The target is a UspA domain-containing protein from land plants (Embryophyta): MDGERYIGVALDYSPSSRYALKWSIKNVLRENDHLIIVVVNKDNLLEGGQPALWEASGTPLIPLQEAENIIYQQNYQLTIDEELKTVLHEAVAKKIVVVFKVYWGDAKEKLCSSVVDVPLDYLVMGCRGLSSIKRAFMGSVSNYVVNNVPCPVTIVKLPPS

The starting design is a 63-residue minibinder: MSKLEEYSAQAMASVLLQKATLKAKNKKEAEKIAKEYLKEYKKKYPEKDDKYWEQVLELILSN

In silico complex, binder last:
């Protein structure tokens, strides 16, 4: 009997990842679950150019309320647009604990790391990300993660236009 | 302290340590600079009470 589940959703702000997040809140997440939004930044835009404190294991868990504050967005290199804010507030209304975990580096490597670091009980991903090859049914990041993580993974297909 | 307040304190301590580490030569100096940042940030966030900032300080000092 578990009282808390740690459900990760990979977010790179692509249509597929945004849809997967919304789908997860509707279909997977329940009251008292932790929704862990995992973001991997390609470039370190932090001052100094030196390895950040978070380069190895990412940030601690950042509650949504804090992530909506500009100081956290600036210091964690995190973006929350109005569409995302609306979706996440729906999760809060369902009494889901919404937190962010931010990494810098290679998306496929860091997403796999997040499964161990948090740890995640379950991971949801979109079918393709921003940099996916258009001919591929599944992007290289999602394909890699499905084959390399020790937790269940759901790949959510973006419905046809 | 609620679970969300615990996460918040961890996130704040991490921000202050990251900023301090960029300027410090060693761990002792980083802690000193992080405490100075804490004093500054406490003024910016009056809605956070003293217990919250005590937790943030403990996290800075424990690394």
């Amino acid at each position: 009997m578990d009282g808390e589940r740690y459900i990760g959703v990979a977010l790179d702000y692509s249509p597929s990842s945004r849809y997967a997040l919304k789908w997860s809140i509707k279909n997977v997440l329940r009251e008292n679950d932790h929704l862990i939004i995992v973001v991997v930044n390609k470039d370190n835009l932090l001052e100094g150019g030196q390895p950040a404190l978070w380069e190895a294991s990412g940030t601690p868990l950042i509650p949504l309320q804090e992530a909506e504050n500009i100081i956290y967005q600036q210091n964690y290199q995190l973006t929350i647009d109005e569409e995302l804010k609306t979706v996440l507030h729906e999760a809060v209304a369902k009494k889901i604990v919404v937190v962010f975990k931010v990494y810098w580096g290679d998306a496929k490597e860091k997403l796999c790391s997040s499964v161990v670091d948090v740890p995640l009980d379950y991971l949801v991903m979109g079918c393709r990300g921003l940099s996916s090859i258009k001919r591929a049914f599944m992007g290289s990041v999602s394909n890699y993660v499905v084959n390399n993580v020790p937790c269940p993974v759901t790949i959510v297909k973006l419905p046809p236009s | 302290m609620s679970k969300l307040e615990e996460y918040s304190a961890q996130a704040m301590a991490s921000v202050l340590l990251q900023k301090a580490t960029l300027k410090a030569k060693n761990k002792k100096e980083a802690e000193k600079i992080a405490k100075e940042y804490l004093k500054e940030y406490k003024k910016k966030y009056p809605e956070k009470d003293d217990k919250y900032w005590e937790q943030v300080l403990e996290l800075i000092l424990s690394n």

All structures and binding outcomes here are computed predictions, not laboratory measurements.

The binder's first helix lies across the site. Binder L4 and Y7 meet a largely nonpolar patch of target H34, L61, P63, V97 and V99. Further along, binder A11 and V15 sit against target Y76, while binder S14 and Q18 reach target W54. This design is the first lead.

Round 1 makes the substitution T21->Y in the first helix. Relative to the current lead, it is predicted to weaken the association. The threonine has no stable partner, and the tyrosine only grazes target Q50. Meanwhile binder M12 and Q18 lose their packing on target Y72 and L53, respectively, which may account for the cost.

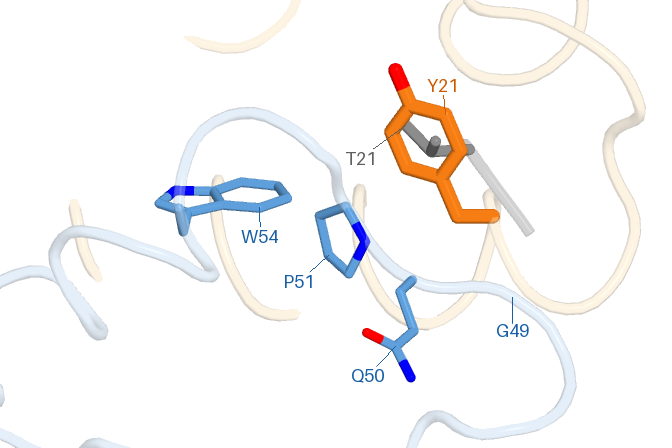
T21->Y near target Q50 and W54, with the old side chain gray, the new one orange and target residues blue. Throughout, dashed lines are the polar contacts of just the one model drawn; the description keeps to bonds found in a majority of the models.

Round 2 tries A11->P, which may render the binder far less potent at binding the target. The alanine rests against target I62 and Y76, and its backbone hydrogen-bonds to Y76. The variant cannot be placed reliably. Proline lacks an amide hydrogen and probably distorts the helix.

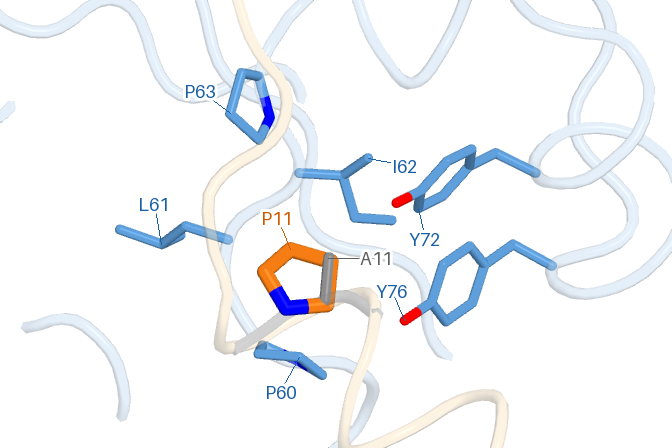
A11->P laid onto the earlier design's pose, near target I62 and Y76.

Round 3 combines S8->A, Q18->G and T21->Y, and the binder ends up binding better in the prediction. A8 stays against target E66 without the serine's hydrogen bond. G18 gives up a hydrogen bond to the target L53 backbone and packing on L53 and W54. Y21 now lies against that leucine, and binder V15 gains target Y72. Since T21->Y alone scores worse, removing the glutamine may make room for the ring, though S8->A could also contribute. All three substitutions carry forward.

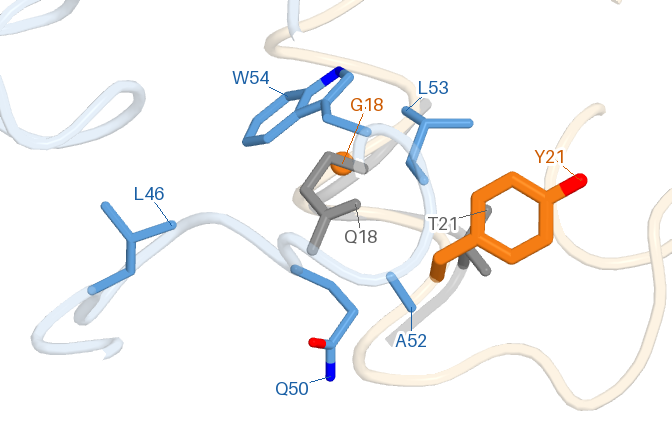
Q18->G and T21->Y beside target Q50, L53 and W54.

In round 4, A8->S, G18->F and Y21->R together greatly weaken the modelled association. S8 recovers its hydrogen bond to target E66 and F18 meets target W54, but R21 only brushes target L53, and binder A11 loses target Y72. Losing the aromatic cover on the leucine is one plausible cause among these changes.

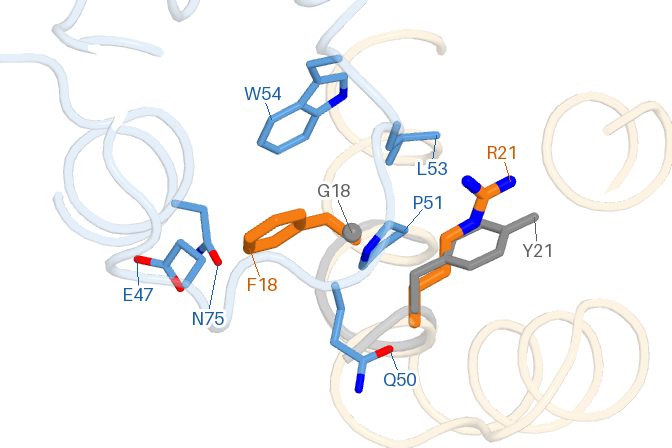
G18->F and Y21->R near target L53 and W54.

Round 5 introduces Y7->I, which is expected to make the binder far less potent than the current lead. Y7 hydrogen-bonds to target H34 and nestles among H34, L61, P63 and V99. With isoleucine, no dependable bound arrangement emerges. A shorter, branched side chain presumably cannot replace either the ring or its hydroxyl.

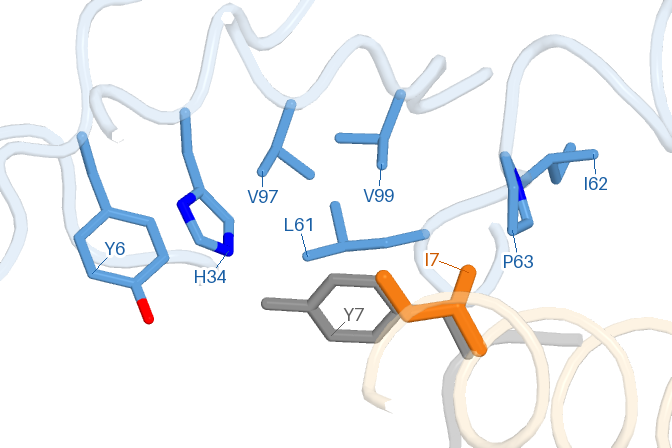
Y7->I laid onto the earlier design's pose, among target H34, L61, P63 and V99.

As for round 6, with A11->L, L22->K and Y45->F, predicted binding ends up much worse. L11 touches target P60, I62, E66 and Y76 but lacks alanine's backbone hydrogen bond. K22 only skims the target loop where L22 packed, while F45, in a binder loop, meets target Y72. Binder V15 trades target Y72 and N75 for W54, suggesting that bulk at position 11 shifts the helix, although that substitution is not isolated.

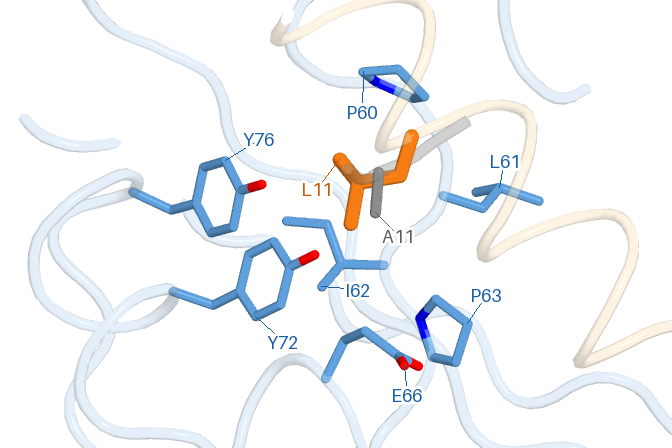
A11->L among target P60, I62, E66 and Y76.

In round 7, S14->W weakens the computed association. The serine hydrogen-bonds to target W54 and touches P60. Tryptophan spreads over target P51, W54 and P60 but forfeits the hydrogen bond. The added surface apparently does not compensate for losing a small, well-placed polar group.

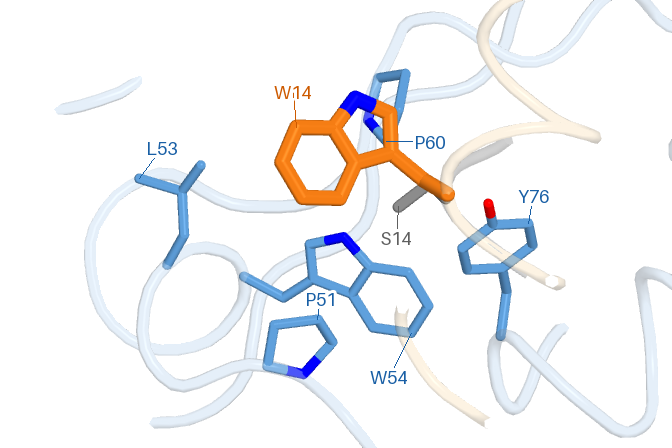
S14->W beside target P51, W54 and P60.

Round 8 tests Y7->F, which is predicted to leave the binder far less potent. The ring still contacts target L61, P63 and V99, but both the hydrogen bond and the packing with target H34 disappear. Because only the hydroxyl is removed, this points to the histidine contact as a major part of the tyrosine's value.

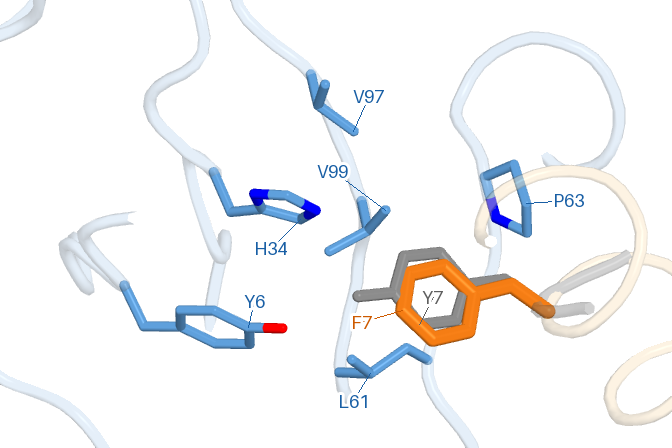
Y7->F near target H34, L61, P63 and V99.

Round 9 takes L22->K alone, and the binder ends up with better predicted binding. The leucine lies against target G48 and Q50. Lysine packs along target G48 and P51 and hydrogen-bonds to the backbone of E47 and G49. Exposed loop carbonyls suit a long side chain ending in a donor. K22 joins the current lead, which suggests that the loss in round 6 arises from the accompanying substitutions.

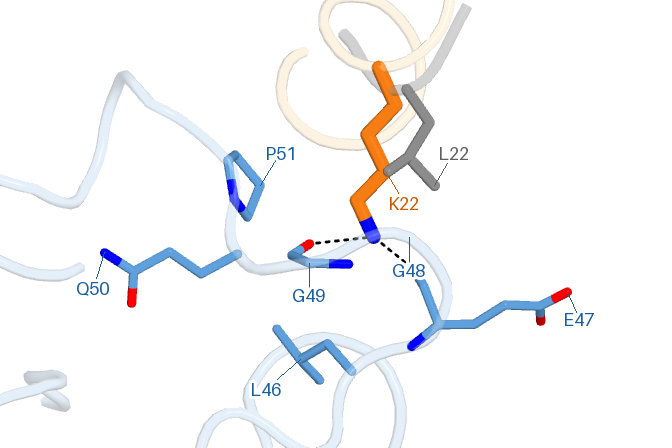
L22->K along the target stretch from L46 to P51.

In round 10, L4->Q sharply weakens the predicted association. The leucine spans target P63 and V97, whereas glutamine keeps only V97. At the other end of the helix, binder K22 loses its contacts with target G49 and P51. A polar amide seems a poor match for the nonpolar patch.

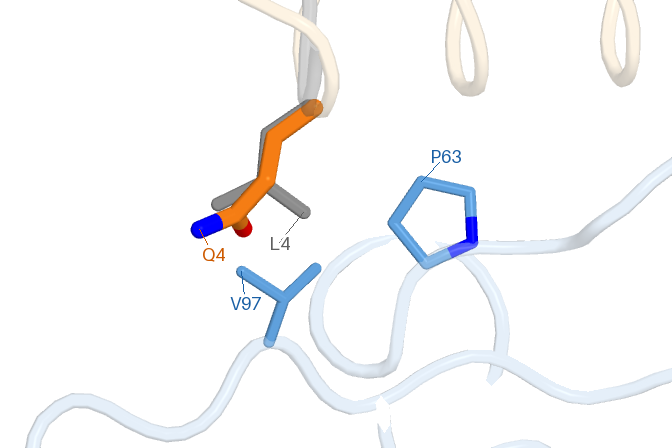
L4->Q beside target P63 and V97.

Round 11 groups L4->Q, A8->S and Y21->R, which may render the binder much less potent. The original residues cover target P63, V97, E66 and L53, but the variant's placement is too uncertain to read new contacts. L4->Q is costly alone and could be enough to explain the result.

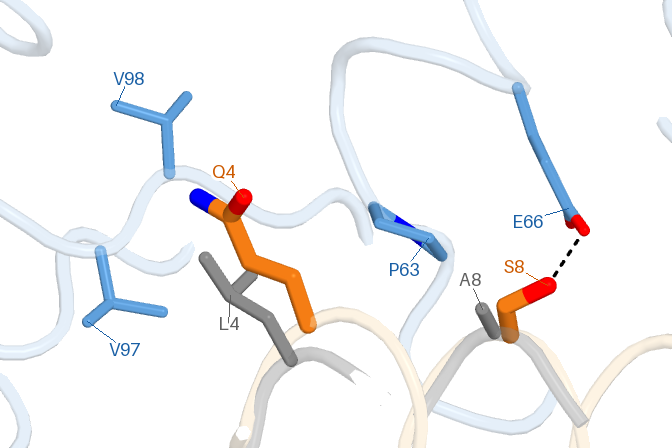
L4->Q and A8->S near target P63, E66 and V97.

With K3->M, Y7->E and A11->L in round 12, modelled binding ends up far worse. Again there is no trustworthy pose. Methionine cannot reproduce K3's salt bridge to target E4 or its hydrogen bond to target Y6, glutamate removes the ring beside target H34, and leucine may crowd target I62. Their separate costs are unknown.

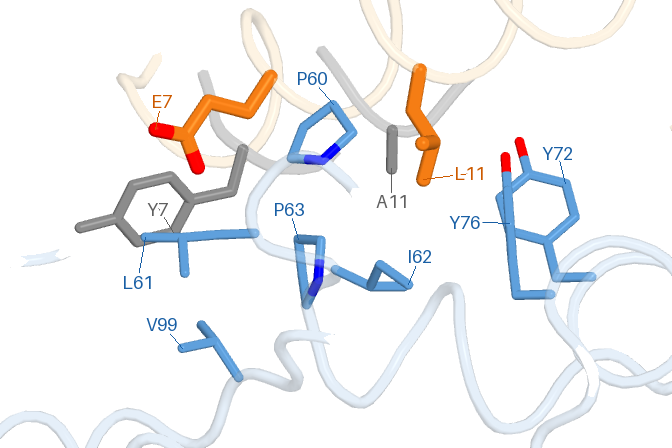
Y7->E and A11->L near target L61, I62, P63 and Y76.

In round 13, L4->E greatly weakens the computed association relative to the current lead. Like glutamine, glutamate retains target V97 and loses P63. A neutral and a charged replacement thus fare alike, implying that leucine's hydrophobic character and shape are what matter.

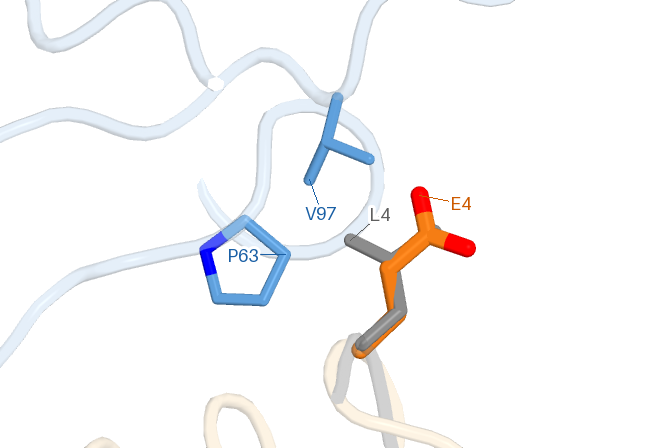
L4->E beside target P63 and V97.

Round 14 makes V15->L, which is expected to render the binder more potent. Leucine keeps valine's partners, target Y72, N75 and Y76, and its backbone gains a hydrogen bond to Y76. Binder K22 adds packing on target E47, while binder A11 loses target Y72. Leucine favors helices and branches farther from the backbone, which may let it settle better against the tyrosines. L15 is carried forward.

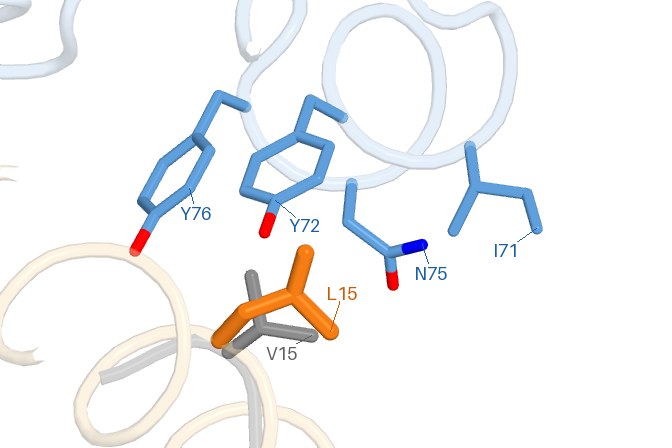
V15->L among target Y72, N75 and Y76.

As for L15->Y in round 15, the binder ends up binding far worse in the prediction. The tyrosine reaches target W54 and hydrogen-bonds to N75, but abandons Y72 and Y76. Contacts change along the helix: some are gained, but binder A11 loses target I62 and binder K3 its bond to target Y6. The ring is probably too large for leucine's seat.

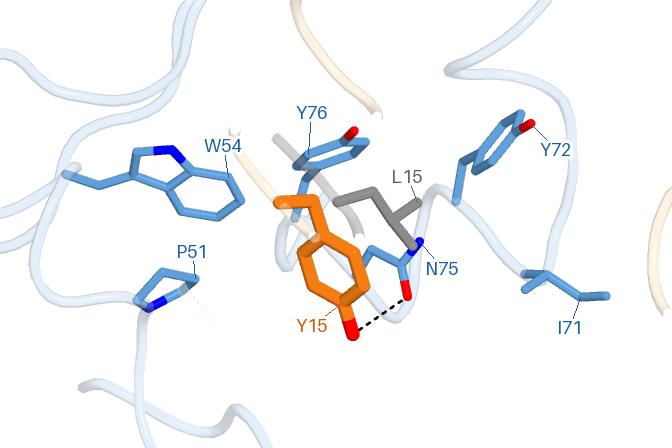
L15->Y near target W54, Y72, N75 and Y76.

In round 16, Y21->W leaves the predicted association essentially unaltered. Either ring rests on target L53, so an aromatic face appears sufficient and extra size adds little. The current lead keeps Y21.

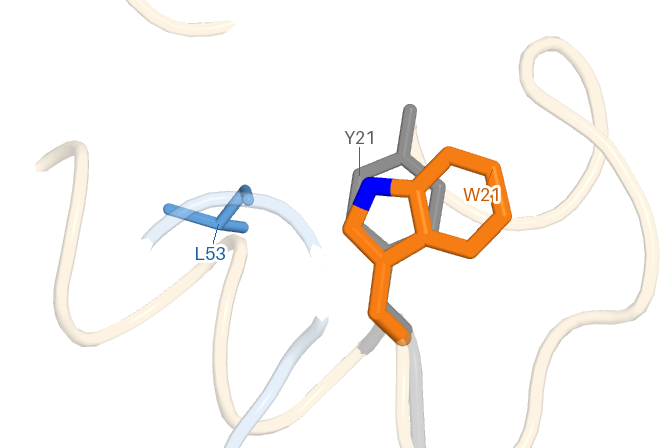
Y21->W beside target L53.

Round 17 combines S14->D, L15->I and Y21->R, which are predicted to make the binder far less potent. D14 hydrogen-bonds to target W54 and Y76. I15 keeps leucine's packing partners but, like the similarly branched valine, lacks the backbone bond to target Y76. R21 scarcely reaches target Q50 and L53, and binder A11 and K22 lose target I62 and P51, respectively. No single substitution can be blamed.

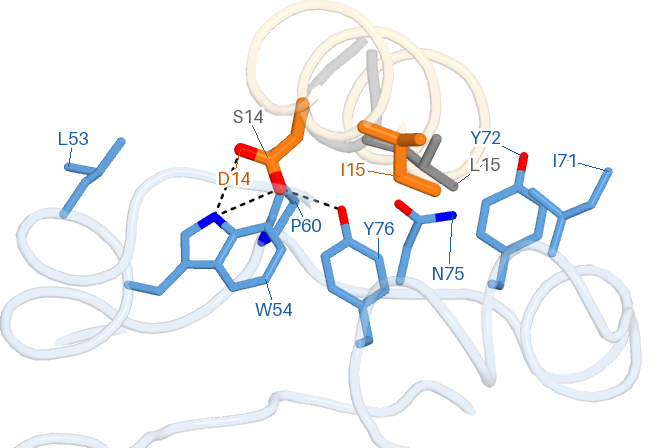
S14->D and L15->I among target W54, P60, Y72 and Y76.

The best design is that of round 14, which carries S8->A, V15->L, Q18->G, T21->Y and L22->K and is predicted to bind far better than the start: MSKLEEYAAQAMASLLLGKAYKKAKNKKEAEKIAKEYLKEYKKKYPEKDDKYWEQVLELILSN

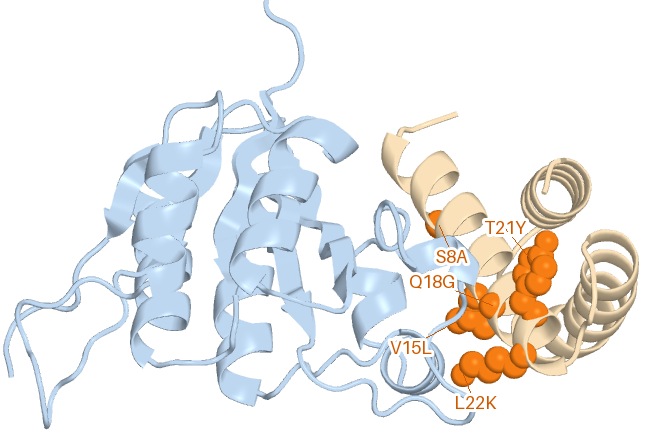
The final complex, with the target pale blue, the binder pale orange and the side chains that differ from the start as orange spheres.

For this target, the predictions favor a helix anchored by hydrophobic L4 on target P63 and V97, and by Y7 with its hydroxyl on target H34. In the middle they favor small residues at binder positions 8, 11 and 14, with S14 bonding to target W54, and leucine at 15 against target Y72 and Y76. At the far end they favor an aromatic residue at 21 on target L53, in company with G18, and lysine at 22 for the target loop's backbone. Salt bridges from binder K3 and K48 to target E4 and E66 complete the interface, though neither is tested alone.

The predictions disfavor polar residues at binder position 4, loss of the tyrosine at 7, proline at 11, and large rings at 14 or 15. Leucine at 11 and arginine at 21 also look risky, but appear only in combinations.